Researcher: The target is a four helix bundle protein from Prevotella melaninogenica: MVQAARSGKQNIAEGCAASTTSAETEIKLVNVARASLQELLIDYEDYLRVRDLTKWEINDRRAIVARHVCAKHNESSFYRNAIQVRTDETIANIAITLIYQEDVILRKYLDHIKEDFIKHGGIREQMTRARIEYRNKQ

The starting binder is a nanobody, numbered sequentially along its chain: QVQLQESGGGLVQAGGSLRLSCAASGNISSINILGWYRQAPGKEREFVAGILRGHTLYADSVKGRFTISRDNAKNTVYLQMNSLKPEDTAVYYCAAVNLITMEKYWGQGTQVTVSS

Folding the sequences together gives this model.
């Protein structure tokens, strides 16, 4: 039994190699990061629930301020300094707010990669299409 | 205004090691260095290794030999390349993205040559 697939052996082998395009790789990396954010979100939510602490509602003034600050600052050193003197409840709620904001950013990037890939196709697919068109004009 | 500077390339014997660095400078507040790509003569640019939010991904051809890492304080990403083979010979490019604007940035590249 040959290792290549029975139908289209060469094309299947080449297709497997082509599955590692830049867009597909970035999508995979972003999705792993988003899954990690969801796990972290659950951990903070559990921390609040187990201790009978309050989770801020989406329209809480403190959540609104945290989202506004997040839009201007994304470096960890800024936030590390801000949390040194605050309660566990406040720290957890800031973290939850920032996780939501980060996920929005990653979702938008994911959508951008997918849209760009669809509009332009894969580089390999575009080059193949151009070669076919050139041959047909000969 | 964002600049990516690769360094650490060079000539090395097969089986040897090199460490590449990619540093971002300029207006870097929203810049995320995603990782490394390479392009050998006559071939398409291909993915080598990526890193995002502490998660890593490797091309099958380098898995187990290459290690990507990030120093967040320096906004620098490293590629440790061990057990180098002649087929690793290529220009290595780092890539970054501004996650707010979706702009993608490439370094100028650093040559890695592995002699047999």
């Amino acid at each position: 039994m040959v290792q290549a697939a029975r139908s289209g052996k060469q094309n299947i082998a080449e297709g497997c190699a082509a599955s590692t395009t830049s867009a597909e790789t970035e999508i995979k990396l972003v999705n792993v990061a988003r899954a990690s954010l969801q796990e972290l979100l659950i951990d903070y939510e559990d921390y609040l629930r187990v201790r009978d602490l309050t989770k801020w509602e989406i329209n809480d003034r403190r959540a609104i301020v945290a989202r506004h600050v997040c839009a201007k600052h994304n470096e960890s050193s800024f936030y590390r300094n801000a949390i040194q003197v605050r309660t566990d409840e406040t720290i957890a709620n800031i973290a939850i707010t920032l996780i939501y904001q980060e996920d929005v950013i990653l979702r938008k990037y994911l959508d951008h990669i997918k849209e760009d890939f669809i509009k332009h196709g894969g580089i390999r697919e575009q080059m193949t299409r151009a070669r076919i068109e050139y041959r047909n004009k000969q | 205004q964002v600049q990516l500077q690769e360094s650490g390339g060079g000539l090395v014997q097969a089986g040897g090691s090199l460490r590449l660095s990619c540093a971002a400078s300029g207006n870097i507040s929203s810049i995320n260095i995603l990782g490394w790509y390479r392009q050998a003569p006559g071939k398409e640019r291909e993915f080598v290794a990526g890193i995002l939010r502490g998660h890593t991904l490797y091309a099958d051809s380098v898995k187990g030999r290459f290690t990507i890492s990030r120093d967040n304080a320096k906004n620098t990403v490293y590629l440790q390349m061990n057990s180098l083979k002649p087929e690793d010979t290529a220009v290595y490019y780092c890539a970054a993205v501004n996650l707010i604007t979706m702009e993608k940035y490439w370094g100028q590249g650093t040559q890695v040559t592995v002699s047999s």

Where do they meet?

Modeller: On the target's helices, around S22 to S36 and E102 to H112. The binder's CDR2 and framework cover the first stretch, and CDR3 lies mainly against the second. All structures and binding effects here are computed, not measured. Each trial builds on the reference, meaning the best design so far.

Researcher: What does the first trial, I51T+L99R in CDR2 and CDR3, do?

Modeller: Predicted affinity is far lower, and the binder cannot be placed reliably. Its I51 only grazes target L29, while its L99 rests on target I105 and Y109. A charge may suit that hydrophobic patch poorly, but the changes are not separated.

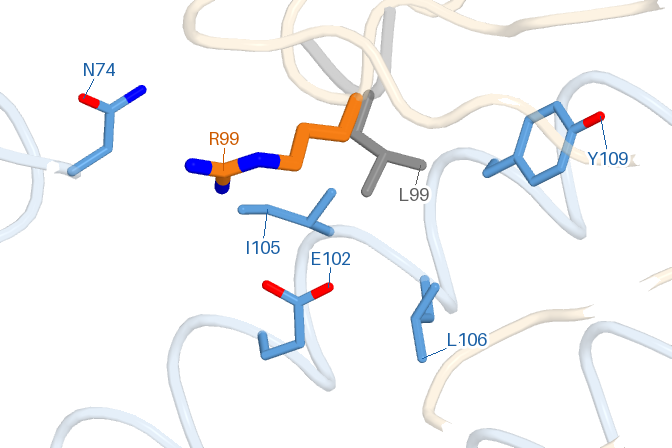
L99R near target I105 and Y109, with the old side chain gray, the new one orange and target residues blue. These views use one predicted model apiece and draw its polar contacts as dashes; the text counts only contacts that most of the models share.

Researcher: And I100T+M102F, both in CDR3?

Modeller: The modelled interface improves, so this pair becomes the reference. Binder position 100 gives up a marginal contact with target I105. F102 meets target K108, Y109 and H112, as methionine does. A rigid ring may fit there better, though either change could be responsible.

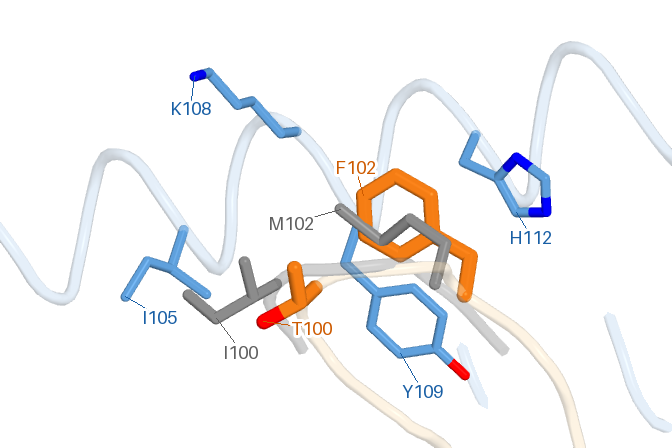
I100T+M102F with target I105, K108, Y109 and H112.

Researcher: What about R53L+V97T, in CDR2 and CDR3?

Modeller: Computed binding goes up, and both changes carry forward. Binder position 53 loses its salt bridge to target E102 and now just brushes target A33 and L106. T97 keeps valine's contact with target Y109 and adds a hydrogen bond to target E26. The binder also moves, bringing its I33 against E26 and its L99 away from I105, so the cause is hard to assign.

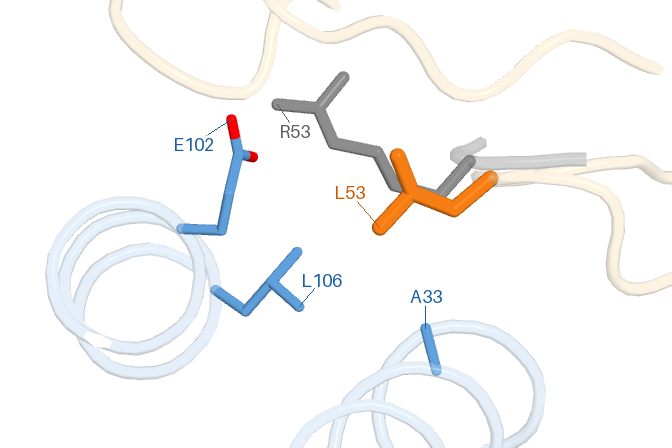
R53L with target A33, E102 and L106.

Researcher: How does F102P fare?

Modeller: It is predicted to weaken binding. Proline still meets target Y109 and H112 but misses K108. Binder T97 switches its hydrogen bond from target E26 to Y109, and binder I33 leaves E26. Proline's constrained backbone may be disturbing the loop.

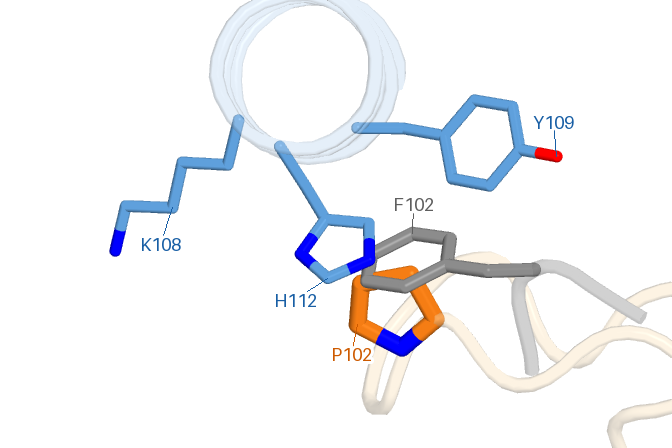
F102P with target K108, Y109 and H112.

Researcher: What happens with H55F in CDR2?

Modeller: That is predicted to be neutral, so the reference stays. Phenylalanine lies against target A33 and S36 but lacks histidine's hydrogen bond to S36 and contact with V32. Nonpolar contact may offset those losses.

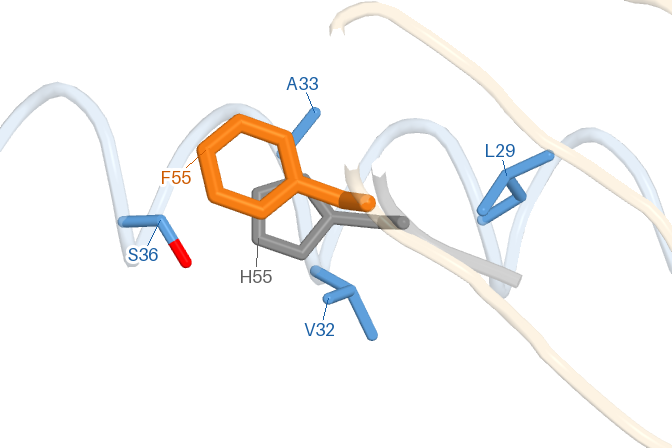
H55F with target V32, A33 and S36.

Researcher: And L53Y, in the same loop?

Modeller: Computed binding is about level, and leucine stays. Tyrosine reaches target L106 and hydrogen-bonds to target E102, where leucine only skims the surface. The extra contacts bring no evident gain, perhaps because water serves E102 equally well.

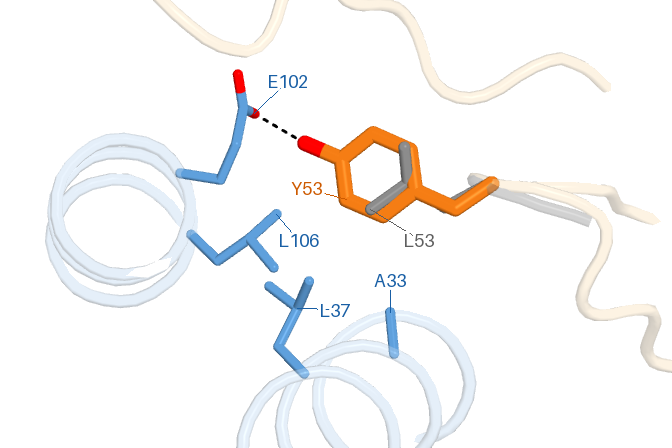
L53Y with target A33, E102 and L106, the old binder laid onto the new pose.

Researcher: What does L52M+F102L do, in CDR2 and CDR3?

Modeller: The modelled interface deteriorates sharply. Binder L52 sits on target L29, V30 and A33, and methionine trades A33 for L106. Leucine at binder position 102 misses target K108. Both are hydrophobic substitutes, so shape may matter, but I cannot say at which position.

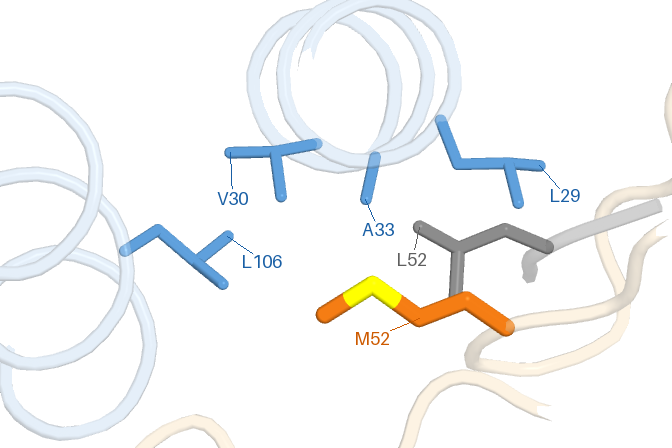
L52M with target L29, V30, A33 and L106.

Researcher: How about L99S in CDR3?

Modeller: Predicted affinity is lower. Serine gives up leucine's contact with target Y109 and hardly reaches I105. The binder resettles, gaining contacts through its Y37 and L52, but these apparently do not replace the lost hydrophobic cover.

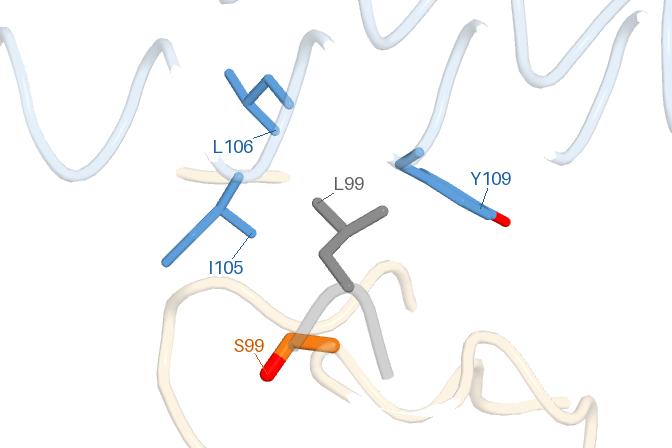
L99S with target I105, L106 and Y109.

Researcher: And the combination T97V+L99S?

Modeller: Computed binding goes down steeply, further than with L99S alone. Valine still touches target Y109 but cannot hydrogen-bond to target E26. That suggests the binder's T97 hydroxyl is useful, although the binder also docks differently.

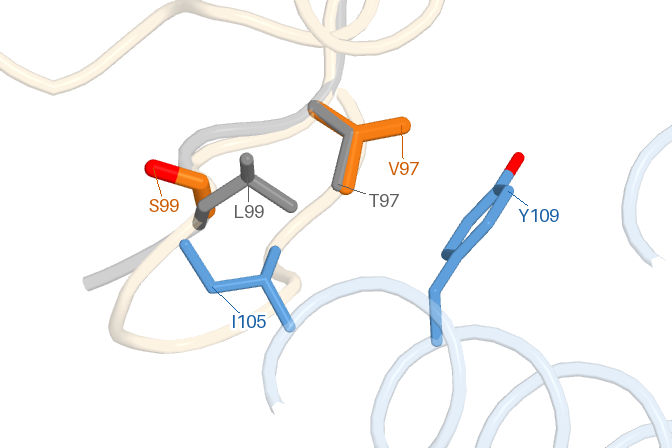
T97V+L99S with target I105 and Y109, the old binder laid onto the new pose.

Researcher: What about I31L+I33H in CDR1?

Modeller: The pair is predicted to be strongly deleterious. Binder I31 contacts target E102 and I105, whereas leucine finds no lasting partner. Histidine at binder position 33 stays by target E26 but exchanges Y109 for L29. Framework Y37 also comes away from target S22.

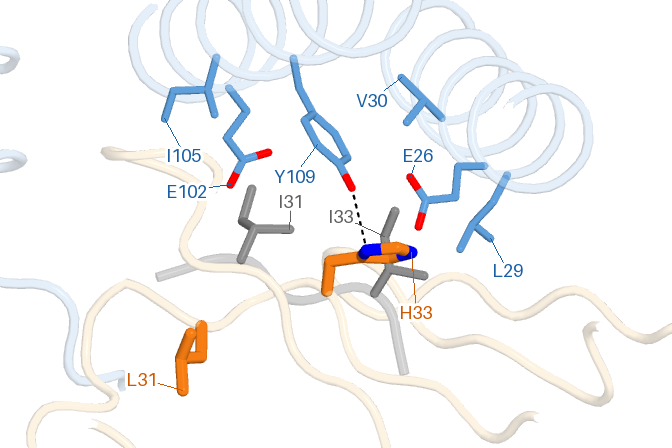
I31L+I33H with target E26, L29, E102, I105 and Y109.

Researcher: How does L99F+F102G come out?

Modeller: The modelled interface deteriorates. Binder F99 spreads across target I105, L106 and Y109, but G102, lacking a side chain, leaves target Y109 and H112 largely uncovered. The binder moves, and its I33 and T97 lose their links to target E26. Any benefit from F99 would be hidden by these losses.

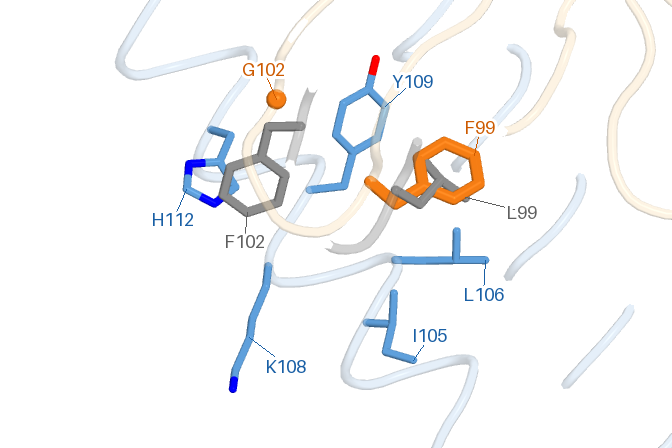
L99F+F102G with target I105, L106, K108, Y109 and H112.

Researcher: And I33H by itself?

Modeller: Predicted affinity is much lower even with binder I31 intact. Histidine hydrogen-bonds to target E26 and keeps contact with Y109, but the binder repositions. Its Y37 leaves target S22, and its H55 loses target V32 and the bond to S36. The polar ring may fit poorly where isoleucine sits.

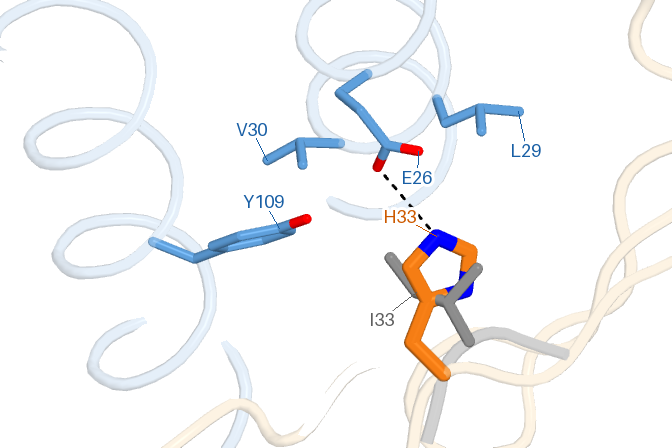
I33H with target E26, L29 and Y109.

Researcher: What does T97N do?

Modeller: It is predicted to weaken binding greatly. Asparagine hydrogen-bonds to target Y109 instead of E26. As the binder adjusts, its L99 leaves Y109 and its I33 leaves E26. Threonine's branched shape and hydroxyl placement seem to matter more than polarity alone.

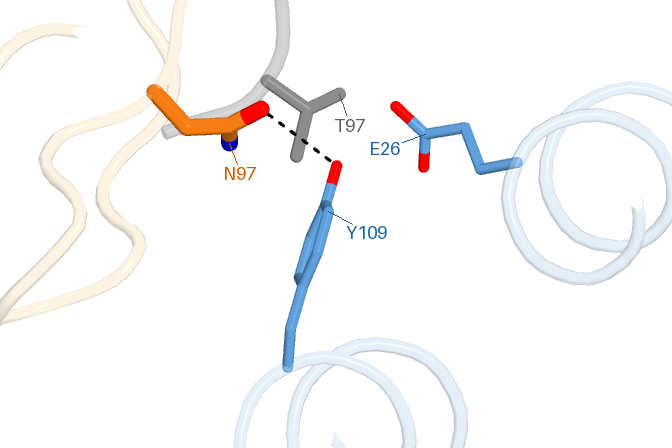
T97N with target E26 and Y109.

Researcher: And L99D?

Modeller: Computed binding goes down heavily, with no dependable binding arrangement. Leucine's contact with target Y109 is plausibly a poor place for a carboxylate, which is costly to strip of water.

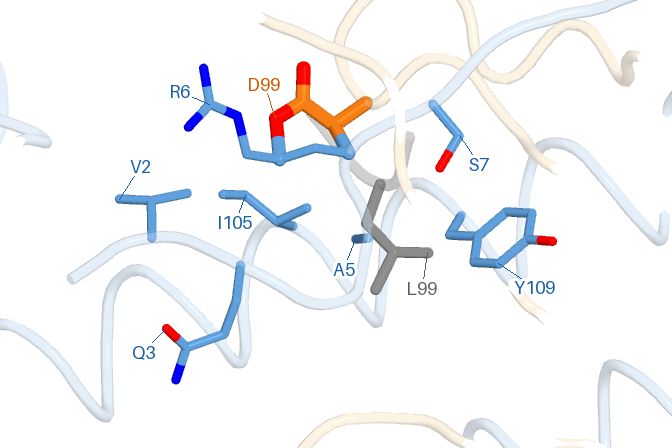
L99D with target residues including I105 and Y109.

Researcher: What about L57F+T100L, in CDR2 and CDR3?

Modeller: Predicted affinity is far lower. Binder position 57 moves from target T25 to L29, V32 and A33, and L100 settles against target I105. Despite the added hydrophobic contact, the binder is displaced and its I33 loses target E26. The contacts do not reveal which change is at fault.

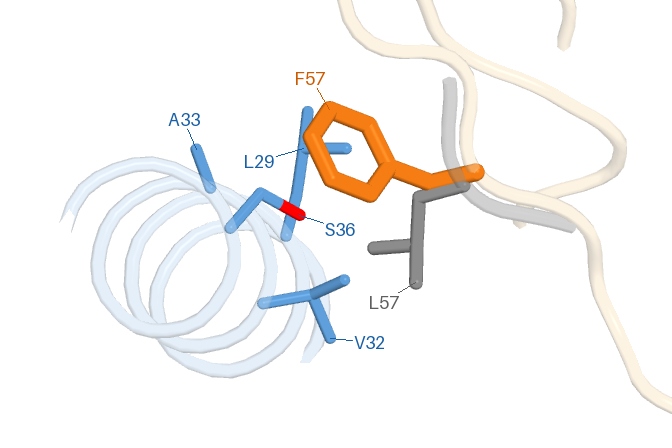
L57F with target L29, V32, A33 and S36, the old binder laid onto the new pose.

Researcher: How does F102Y+K104R fare in CDR3?

Modeller: The pair is predicted to be neutral and is not kept. Tyrosine holds target Y109 and H112, though not K108. Arginine preserves lysine's hydrogen bond to target S22 and salt bridge to E26. The binder moves, but an aromatic ring and a positive charge remain, which may explain the tolerance.

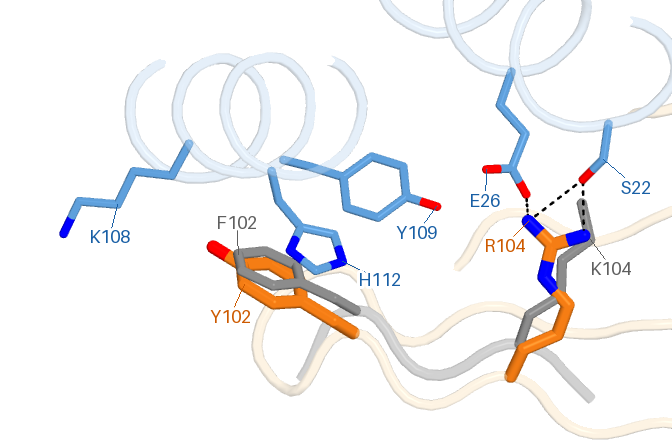
F102Y+K104R with target S22, E26, K108, Y109 and H112.

Researcher: And H55N in CDR2?

Modeller: This is predicted to strengthen binding, and it becomes the reference. Asparagine keeps histidine's hydrogen bond to target S36 and its contacts with V32 and A33. The smaller amide may fit more easily, but the contacts are too similar to explain the gain.

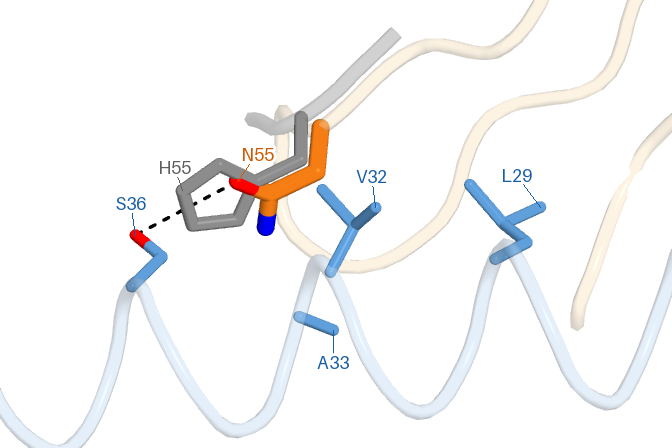
H55N with target V32, A33 and S36.

Researcher: Which design is best overall?

Modeller: The one carrying R53L+H55N+V97T+I100T+M102F. Its predicted affinity is far higher than the starting binder's, with moderate confidence in the modelled interface. Its sequence is: QVQLQESGGGLVQAGGSLRLSCAASGNISSINILGWYRQAPGKEREFVAGILLGNTLYADSVKGRFTISRDNAKNTVYLQMNSLKPEDTAVYYCAATNLTTFEKYWGQGTQVTVSS

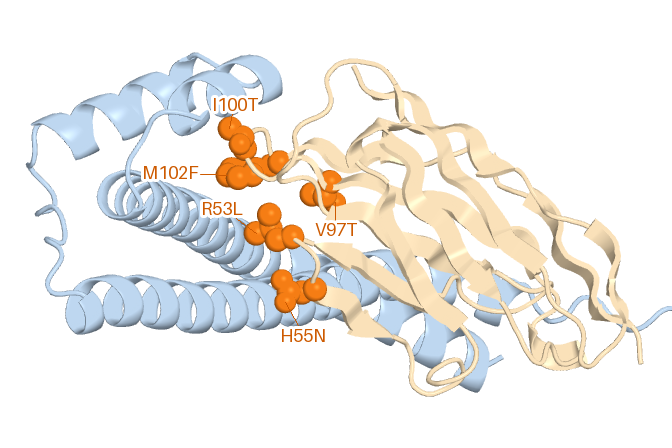
The final complex, with the target pale blue, the binder pale orange and side chains that differ from the start as orange spheres.

Researcher: So what does this target want from a binder?

Modeller: The predictions favor hydrophobic cover for target Y109 and H112, from leucine at binder position 99 and an aromatic ring at 102. Beside that, target E26 suits threonine at binder position 97 and a positive side chain at 104, which also reaches target S22. In CDR1, the favored design keeps I31 against target I105 and I33 against E26.

Along target T25 to S36, it retains binder Y37, F47, L52 and L57, although none is tested alone. Asparagine is preferred at binder position 55, facing target S36, while 53 accepts leucine or tyrosine.

The predictions argue against serine or aspartate at binder position 99, proline at 102, histidine at 33 and asparagine at 97. An added hydrogen bond or hydrophobic contact is not enough in these models, especially when it comes with the loss of existing contacts around target E26 and Y109.